A glutamate on one of the target's helices stands out at this site: three residues of the starting nanobody touch its neighbourhood through packing and hydrogen bonds, and more loops close in around it. The target is an N-acetylmuramoyl-L-alanine amidase, or possibly one domain of it. Every structure and outcome here is computed, and none is measured.

Target sequence: MNREIDTLIIHTAATKATADIGAVDIDKWHRARGWLGCGYHFVIRRNGTIESDELGHRCRPLAQAGAHVGDCGPGWNKRSIGICLAGGIDANGKAENNYTPEQWKSLEEVVLSLLERFPSIKTIGGHRDLIRKTGAPPKDCPCFNVKDWFEKEVKPKYPEAAYIQAVKYI

Starting nanobody: QVQLQESGGGLVQPGGSLRLSCAASGTTVGDFAMGWYRQAPGKERELVASIISQGIILYAESVEGRFTISRDNVKNTLYLQMNSLKPEDTAMYYCRDIRRGSWGQGTQVTVSS

Predicted starting complex, target first:
């Protein structure tokens, strides 16, 4: 099935820093909701391991629409790739930017590789950014500011990469 | 500082095979994403295949099933095995260190009957 992808959306699993979860766990949770399985195309575990359908993990194949932004209205799952980070809440269940150094390295690598693979991707953001854009019920996902991260931590490393520098935000 | 040297291009008949190599220095091919790109005359460069540090491989749809990207971390070399070549695969092929944005000089692949 062909779909045109124009957006990357970053999510949190909304799990505690001590919870070692991955695509198998998310697959179980999403099936329990009546979905076809894990709705994310990539899952990044606490130790930085990248899980994907291509590597045989229980993630959504890139050729298929995900199930990660249905709350934001029709069409968004089809036009986007969903990347989920394990973590994102503290011991009390409150939003927390608690991702590991290994996860930040993996997120950068996945995002940059997808921007290279899909030149049609012009926009990145977090689930909460799409929620604000579309008026969906509020969430803190992914529990950090995607624009701030990309501008401050990613773009300065690649000054000669026009496609990275031209990235827009939701 | 990053130096990328492509080799292995040439003239081949449709249905043939070529193996491209990219010898790297000033970067480590296993530490971050690397990619092969191509540019046909009068067209923009396009991604052919990329491989990230944890082995996820992304292929352009036009080459999936026919091309295989790989790397040898000991030799610090990136490879592209190209099988079942078609005239539309004719292009200059470039190796790229995605993290640094560096390009090699390219190697010409010509598929002609």
């Amino acid at each position: 099935m062909n779909r045109e992808i124009d957006t990357l959306i970053i999510h949190t699993a909304a799990t505690k820093a001590t919870a070692d979860i991955g695509a198998v766990d998310i697959d179980k949770w999403h099936r329990a909701r009546g979905w076809l399985g894990c709705g994310y195309h990539f899952v990044i575990r606490r130790n930085g391991t990248i899980e994907s359908d291509e590597l045989g993990h229980r993630c959504r194949p890139l050729a298929q629409a995900g199930a990660h932004v249905g709350d934001c209205g029709p069409g968004w799952n089809k036009r986007s790739i969903g990347i989920c980070l394990a973590g994102g809440i503290d011991a009390n269940g409150k939003a927390e930017n608690n991702y590991t150094p290994e996860q930040w390295k993996s997120l950068e690598e996945v995002v940059l590789s997808l921007l290279e693979r899909f030149p049609s991707i012009k926009t990145i953001g977090g689930h909460r950014d799409l929620i604000r854009k579309t008026g969906a019920p509020p969430k803190d996902c992914p529990c950090f500011n995607v624009k701030d991260w990309f501008e401050k931590e990613v773009k300065p490393k690649y000054p000669e990469a026009a496609y990275i520098q031209a990235v827009k935000y939701i | 500082q990053v130096q990328l040297q492509e080799s292995g291009g040439g003239l081949v008949q449709p249905g043939g095979s070529l193996r491209l190599s990219c010898a790297a220095s000033g970067t480590t091919v296993g530490d971050f994403a690397m990619g092969w790109y191509r540019q046909a005359p009068g067209k923009e460069r396009e991604l052919v295949a990329s491989i990230i540090s944890q082995g996820i491989i992304l292929y352009a749809e036009s080459v999936e099933g026919r091309f295989t990207i790989s790397r040898d971390n000991v030799k610090n070399t990136l490879y592209l095995q190209m099988n079942s070549l078609k005239p539309e695969d004719t292009a200059m092929y470039y190796c790229r260190d995605i993290r640094r944005g560096s390009w090699g000089q390219g190697t010409q692949v010509t598929v002609s009957s």

Numbering runs sequentially along each chain, with no antibody scheme. The glutamate is the target's Glu109, and its helix also carries Lys105, Ser113, Glu116 and Arg117. Each variant is compared with the parent sequence, the best design up to that point.

## Variant 1: I98V

How would you characterise the impact of I98V on the bound state?

Prediction: The bound state is destabilised. The binder's Ile98, in CDR3, packs against the target's Glu116. Valine is one carbon shorter and only grazes Glu116 and Tyr158, so lost packing is a plausible cost in this setting.

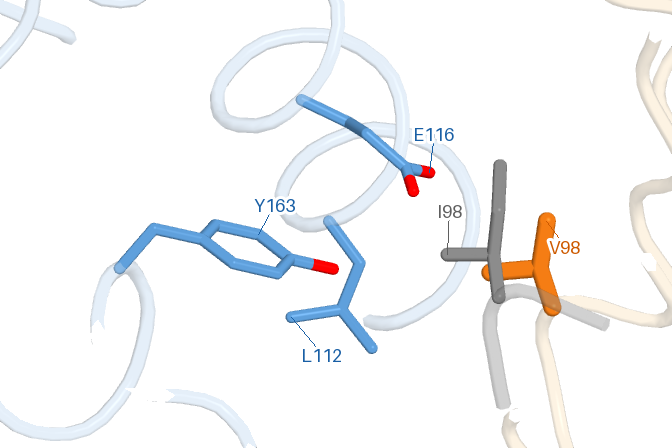
I98V near the target's Leu112, Glu116 and Tyr163, with the old side chain gray, the new one orange and target residues blue. Here and below, any dashes link polar atoms that lie close in one sampled model; the text follows the consensus of the predictions, so the two can differ.

## Variant 2: L58N

Does L58N make this a better or a worse binder?

Prediction: A better binder. Leu58, in CDR2, rests on the target's Ser113 and Arg117. Asparagine still lies against Arg117 and adds hydrogen bonds to the side chain and backbone of Ser113, suggesting that a small amide suits this polar patch. The binder's Ser50 also gains a hydrogen bond to Glu116, while its Tyr37, Leu47 and Ile56 lose some packing. L58N enters the parent sequence.

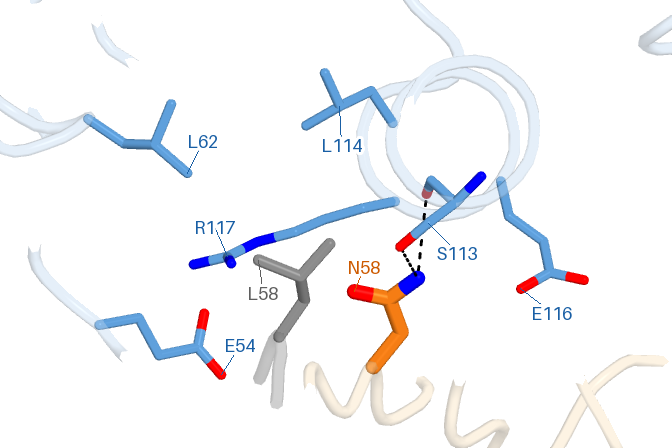
L58N with the target's Ser113, Glu116 and Arg117.

## Variant 3: I52L

Would the I52L variant bind less well than the parent sequence?

Prediction: Yes, far less well. Ile52, in CDR2, packs on the target's Glu109, and leucine touches both Glu109 and Ser113. The binder loses its bonds from Ser50 to Glu116 and from Asn58 to the Ser113 backbone, but gains others from Asn58 to Arg117 and from Arg96 to Glu116. This exchange hardly explains so large a drop, though isoleucine's branching may fit the spot better.

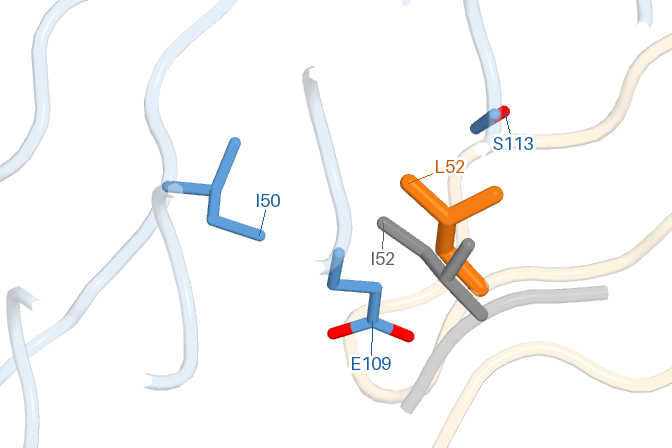
I52L with the target's Ile50, Glu109 and Ser113.

## Variant 4: N58R

Does N58R weaken or strengthen binding?

Prediction: It weakens binding greatly. Asn58 bonds to the target's Ser113 and lies against Arg117, whereas the arginine variant has no reliable placement on the target. A long, positive side chain beside Arg117 probably brings both crowding and repulsion.

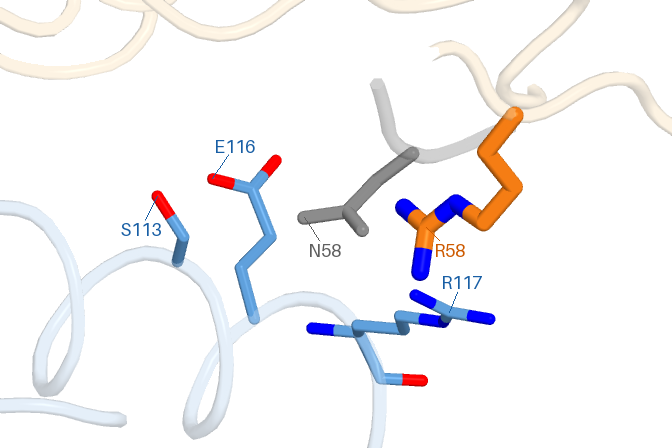
N58R with the target's Ser113, Glu116 and Arg117.

## Variant 5: Q54M

Should we expect Q54M to boost binding?

Prediction: No, expect a steep decline. Gln54, in CDR2, hydrogen-bonds to the target's Ser106 and to the backbone of its strand residues Gly48 and Ile50, while packing on Thr49 and Ile50. With methionine, the complex cannot be modelled with confidence. Methionine has similar reach but no amide, so those bonds likely matter.

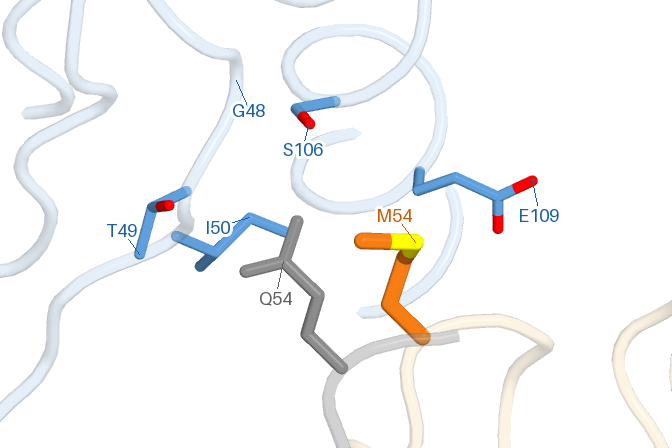
Q54M with the target's Gly48, Thr49, Ile50 and Ser106.

## Variant 6: A33N

What does A33N do to the bound state?

Prediction: The bound state is strongly destabilised. Ala33, in CDR1, hydrogen-bonds through its backbone to the target's Glu109. Asparagine could in principle keep that bond, yet no convincing complex emerges. There may be too little room for the larger side chain.

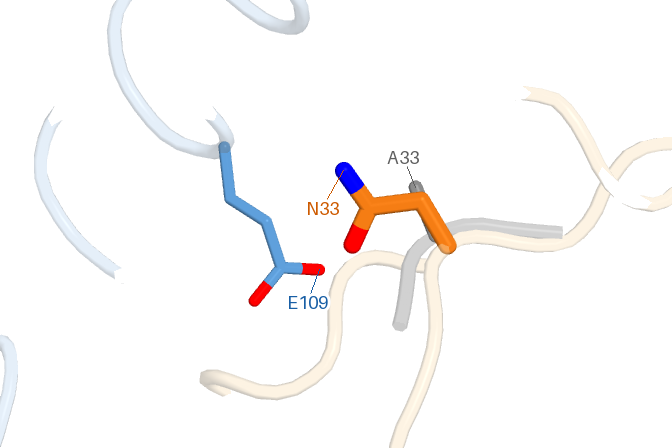
A33N, laid onto the earlier design's pose, with the target's Glu109.

## Variant 7: S53N

Is the binder better or worse with S53N?

Prediction: Much worse. Ser53, in CDR2, holds the target's Glu109 through both its backbone and its hydroxyl. With asparagine, the binding arrangement becomes uncertain. An amide can also donate a hydrogen bond, but it probably reaches too far to reproduce this close pairing.

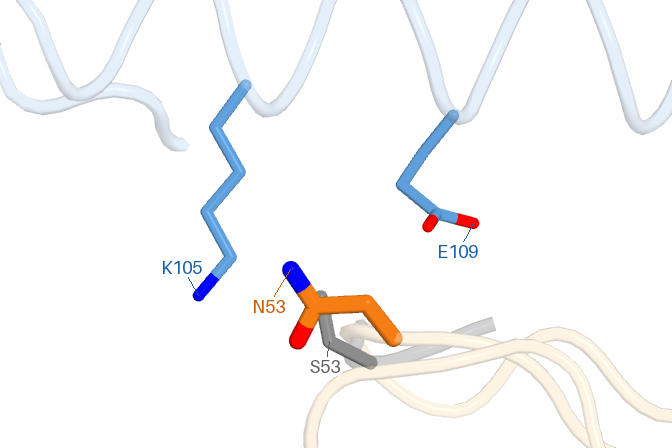
S53N with the target's Lys105 and Glu109.

## Variant 8: R99E

Would R99E leave the nanobody binding less well than the parent sequence?

Prediction: Yes, by a wide margin. Arg99, in CDR3, sits near the target's Lys157, a like charge, so reversing it looks attractive. Yet the glutamate variant finds no dependable pose, which that contact does not explain. Perhaps added negative charge is unwelcome facing a helix that bears Glu108, Glu109 and Glu116.

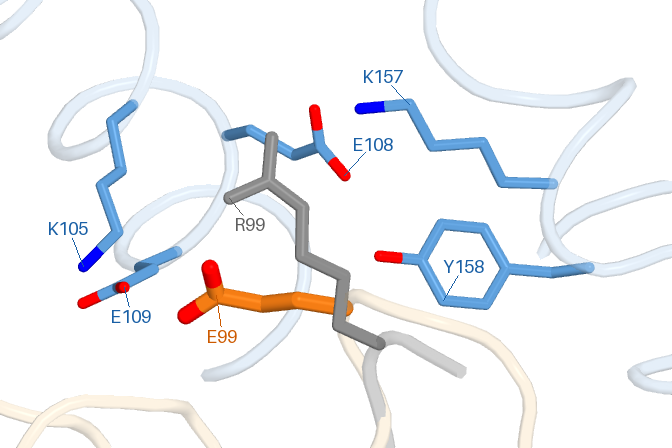
R99E with the target's Glu108, Glu109, Lys157 and Tyr158.

## Variant 9: S50R

Does S50R strengthen binding or weaken it?

Prediction: It weakens binding. The binder's Ser50, in CDR2, hydrogen-bonds to the target's Glu116. Arginine forms a salt bridge there, bonds to Ser113 and packs on both. However, the binder's Asn58 trades its Ser113 bonds for one to Arg117, and Ile56 loses its packing on the target's Phe42. The bulky newcomer seems to gain its contacts at its neighbours' expense.

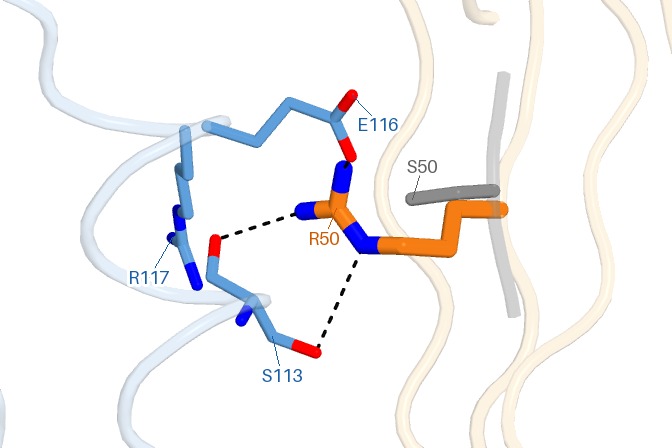
S50R with the target's Ser113, Glu116 and Arg117.

## Variant 10: G55L

Is a boost in binding likely from G55L?

Prediction: No, a sharp decline is likely. The binder's Gly55, in CDR2, only brushes the target's Leu55. Leucine might seem a good partner for that nonpolar residue, but the variant yields no trustworthy complex. The loop may need glycine's backbone freedom, or may simply lack space.

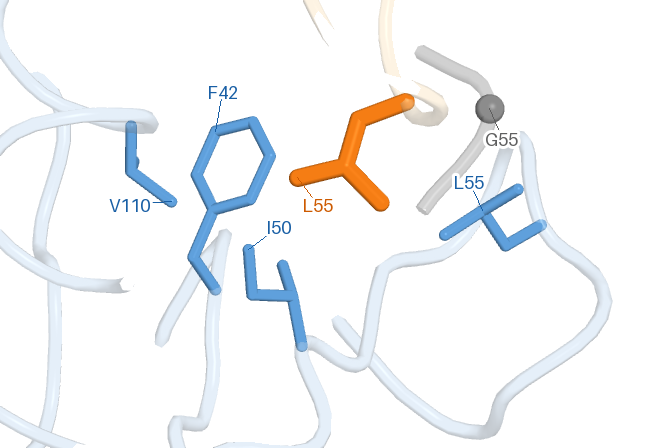
G55L with the target's Phe42, Ile50, Leu55 and Val110.

## Variant 11: D31Q

How does the bound state respond to D31Q?

Prediction: It is severely destabilised. Asp31, in CDR1, makes a salt bridge and a backbone hydrogen bond with the target's Lys105. With neutral glutamine, the nanobody's position is left in doubt. Negative charge appears useful here, where it has a direct partner.

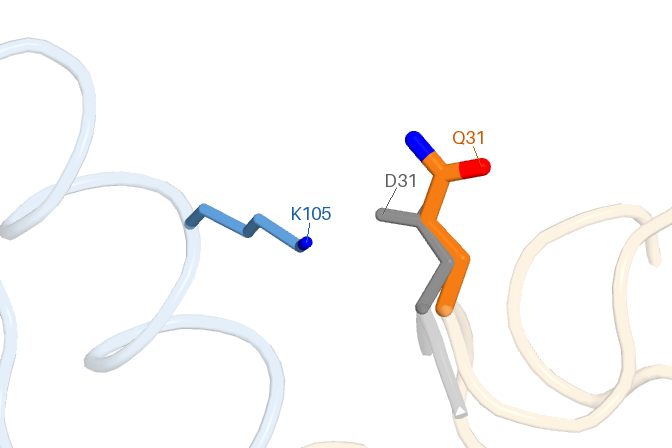
D31Q with the target's Lys105.

## Variant 12: S53D

Does S53D give a better or a worse binder?

Prediction: A far worse binder. Aspartate replaces the hydroxyl that bonds to the target's Glu109 with a carboxylate that would repel it, and no credible pose results. Since neutral asparagine fares badly too, size probably matters as well as charge.

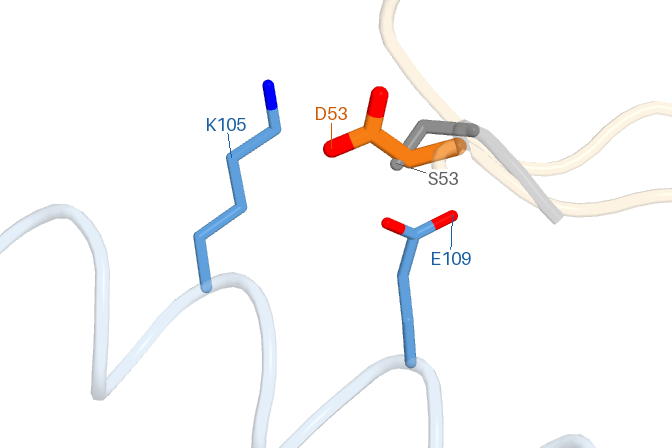
S53D, laid onto the earlier design's pose, with the target's Lys105 and Glu109.

## Variant 13: I98V

Would I98V, now made alongside Asn58, bind less well than the parent sequence?

Prediction: No, it would bind better. In this parent, Ile98 only skims the target's Glu116 and Tyr158, and valine keeps just the faint touch on Tyr158. The binder's Tyr37 regains packing on Glu116, while Ser50 loses its bond to Glu116 and Asn58 its bonds to Ser113.

These contacts do not readily explain the gain. Still, isoleucine now has little packing to lose, which may be why the same edit costs binding earlier and helps here. I98V is carried forward.

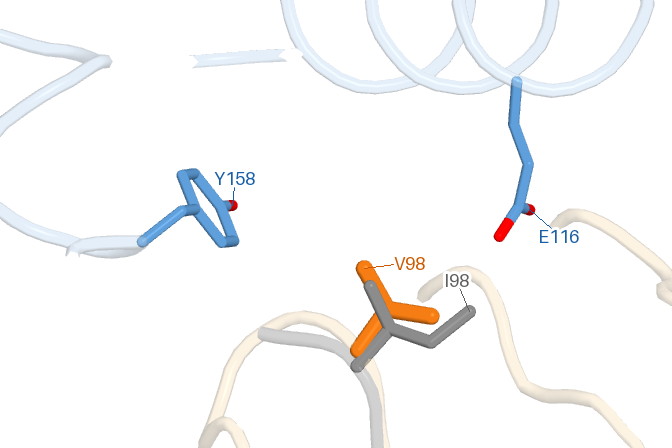
I98V with the target's Glu116 and Tyr158.

## Variant 14: F32T

Does F32T weaken or strengthen the hold on the target?

Prediction: It weakens it markedly. Phe32, in CDR1, lies across the target's Lys105, Glu108 and Glu109, whose side chains offer nonpolar stems despite their charged tips. The threonine variant does not settle convincingly, probably because it covers too little of that surface.

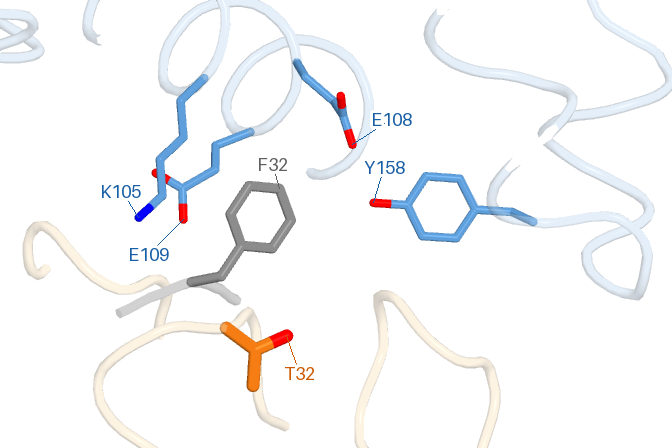
F32T with the target's Lys105, Glu108, Glu109 and Tyr158.

## Variant 15: V98F

Should we expect a boost from V98F?

Prediction: Yes, a boost is likely. Val98 hardly reaches the target's Tyr158, whereas phenylalanine packs on Ser113 and Glu116 and makes a backbone hydrogen bond with Tyr163. The binder's Phe32 shifts its packing from Lys105 to Leu112, Ala33 packs on Glu109 and Leu47 returns to Arg117, although Tyr37 loses packing on Glu116. The ring seems to fill space that neither branched residue uses well. V98F joins the parent sequence.

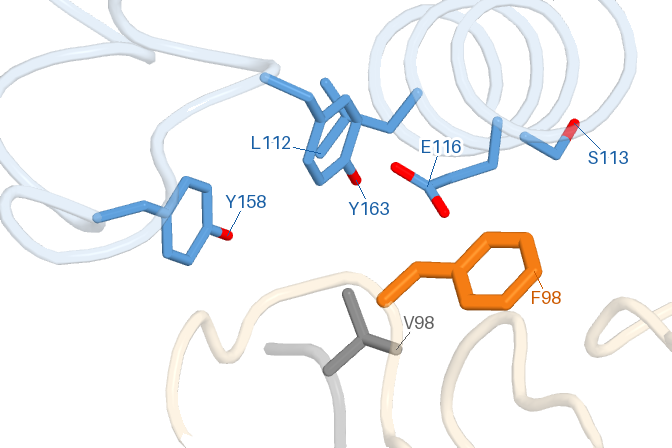
V98F with the target's Ser113, Glu116, Tyr158 and Tyr163.

## Variant 16: F32P

How would you describe the effect of F32P on the bound state?

Prediction: The bound state is greatly destabilised. Phe32 now covers the target's Glu108, Glu109 and Leu112, and with proline no well-defined complex is found. Like threonine, proline lacks the broad aromatic face, and it may also distort CDR1.

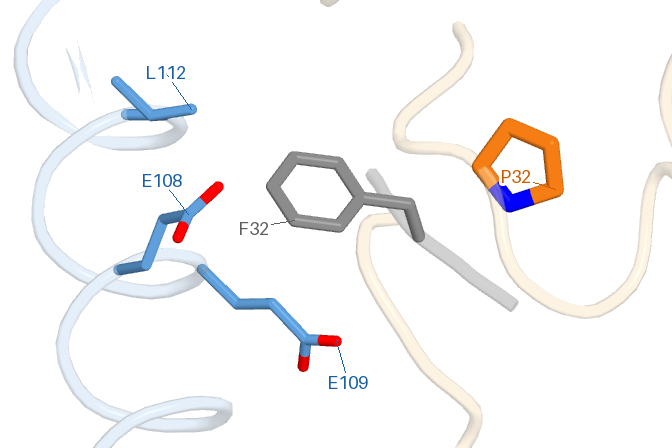
F32P with the target's Glu108, Glu109 and Leu112.

## What the target wants

The best design overall is variant 15, which differs from the start by L58N/I98F. It is predicted to bind far better than the starting nanobody, with a confidently modelled interface.

Final sequence: QVQLQESGGGLVQPGGSLRLSCAASGTTVGDFAMGWYRQAPGKERELVASIISQGIINYAESVEGRFTISRDNVKNTLYLQMNSLKPEDTAMYYCRDFRRGSWGQGTQVTVSS

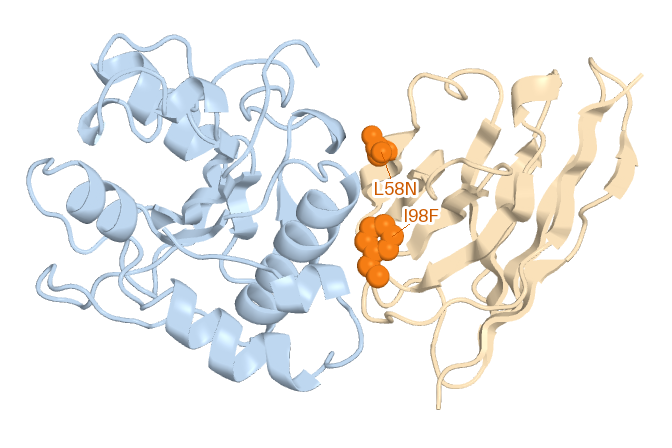
The final complex, with the target pale blue, the binder pale orange and the side chains that differ from the start as orange spheres.

The predictions favor a close fit around the target's Glu109, with small Ala33 and Ser53 supplying hydrogen bonds and Ile52 packing alongside. They favor aromatic rings at binder positions 32 and 98 to cover the helix, and an acid at 31 for the target's Lys105. Amides suit two other places: Gln54 at the target's strand, and Asn58, which ends up bonded to Arg117. The binder's Tyr37 and Arg96 hold Glu116, and its Ile56 covers the target's Phe42 and Leu55, though these three are not tested by any edit.

The predictions disfavor larger side chains at binder positions 33, 53 and 55, leucine at 52, arginine at 50 or 58, and acids at 53 or 99. They also disfavor giving up the ring at 32 or the amide at 54.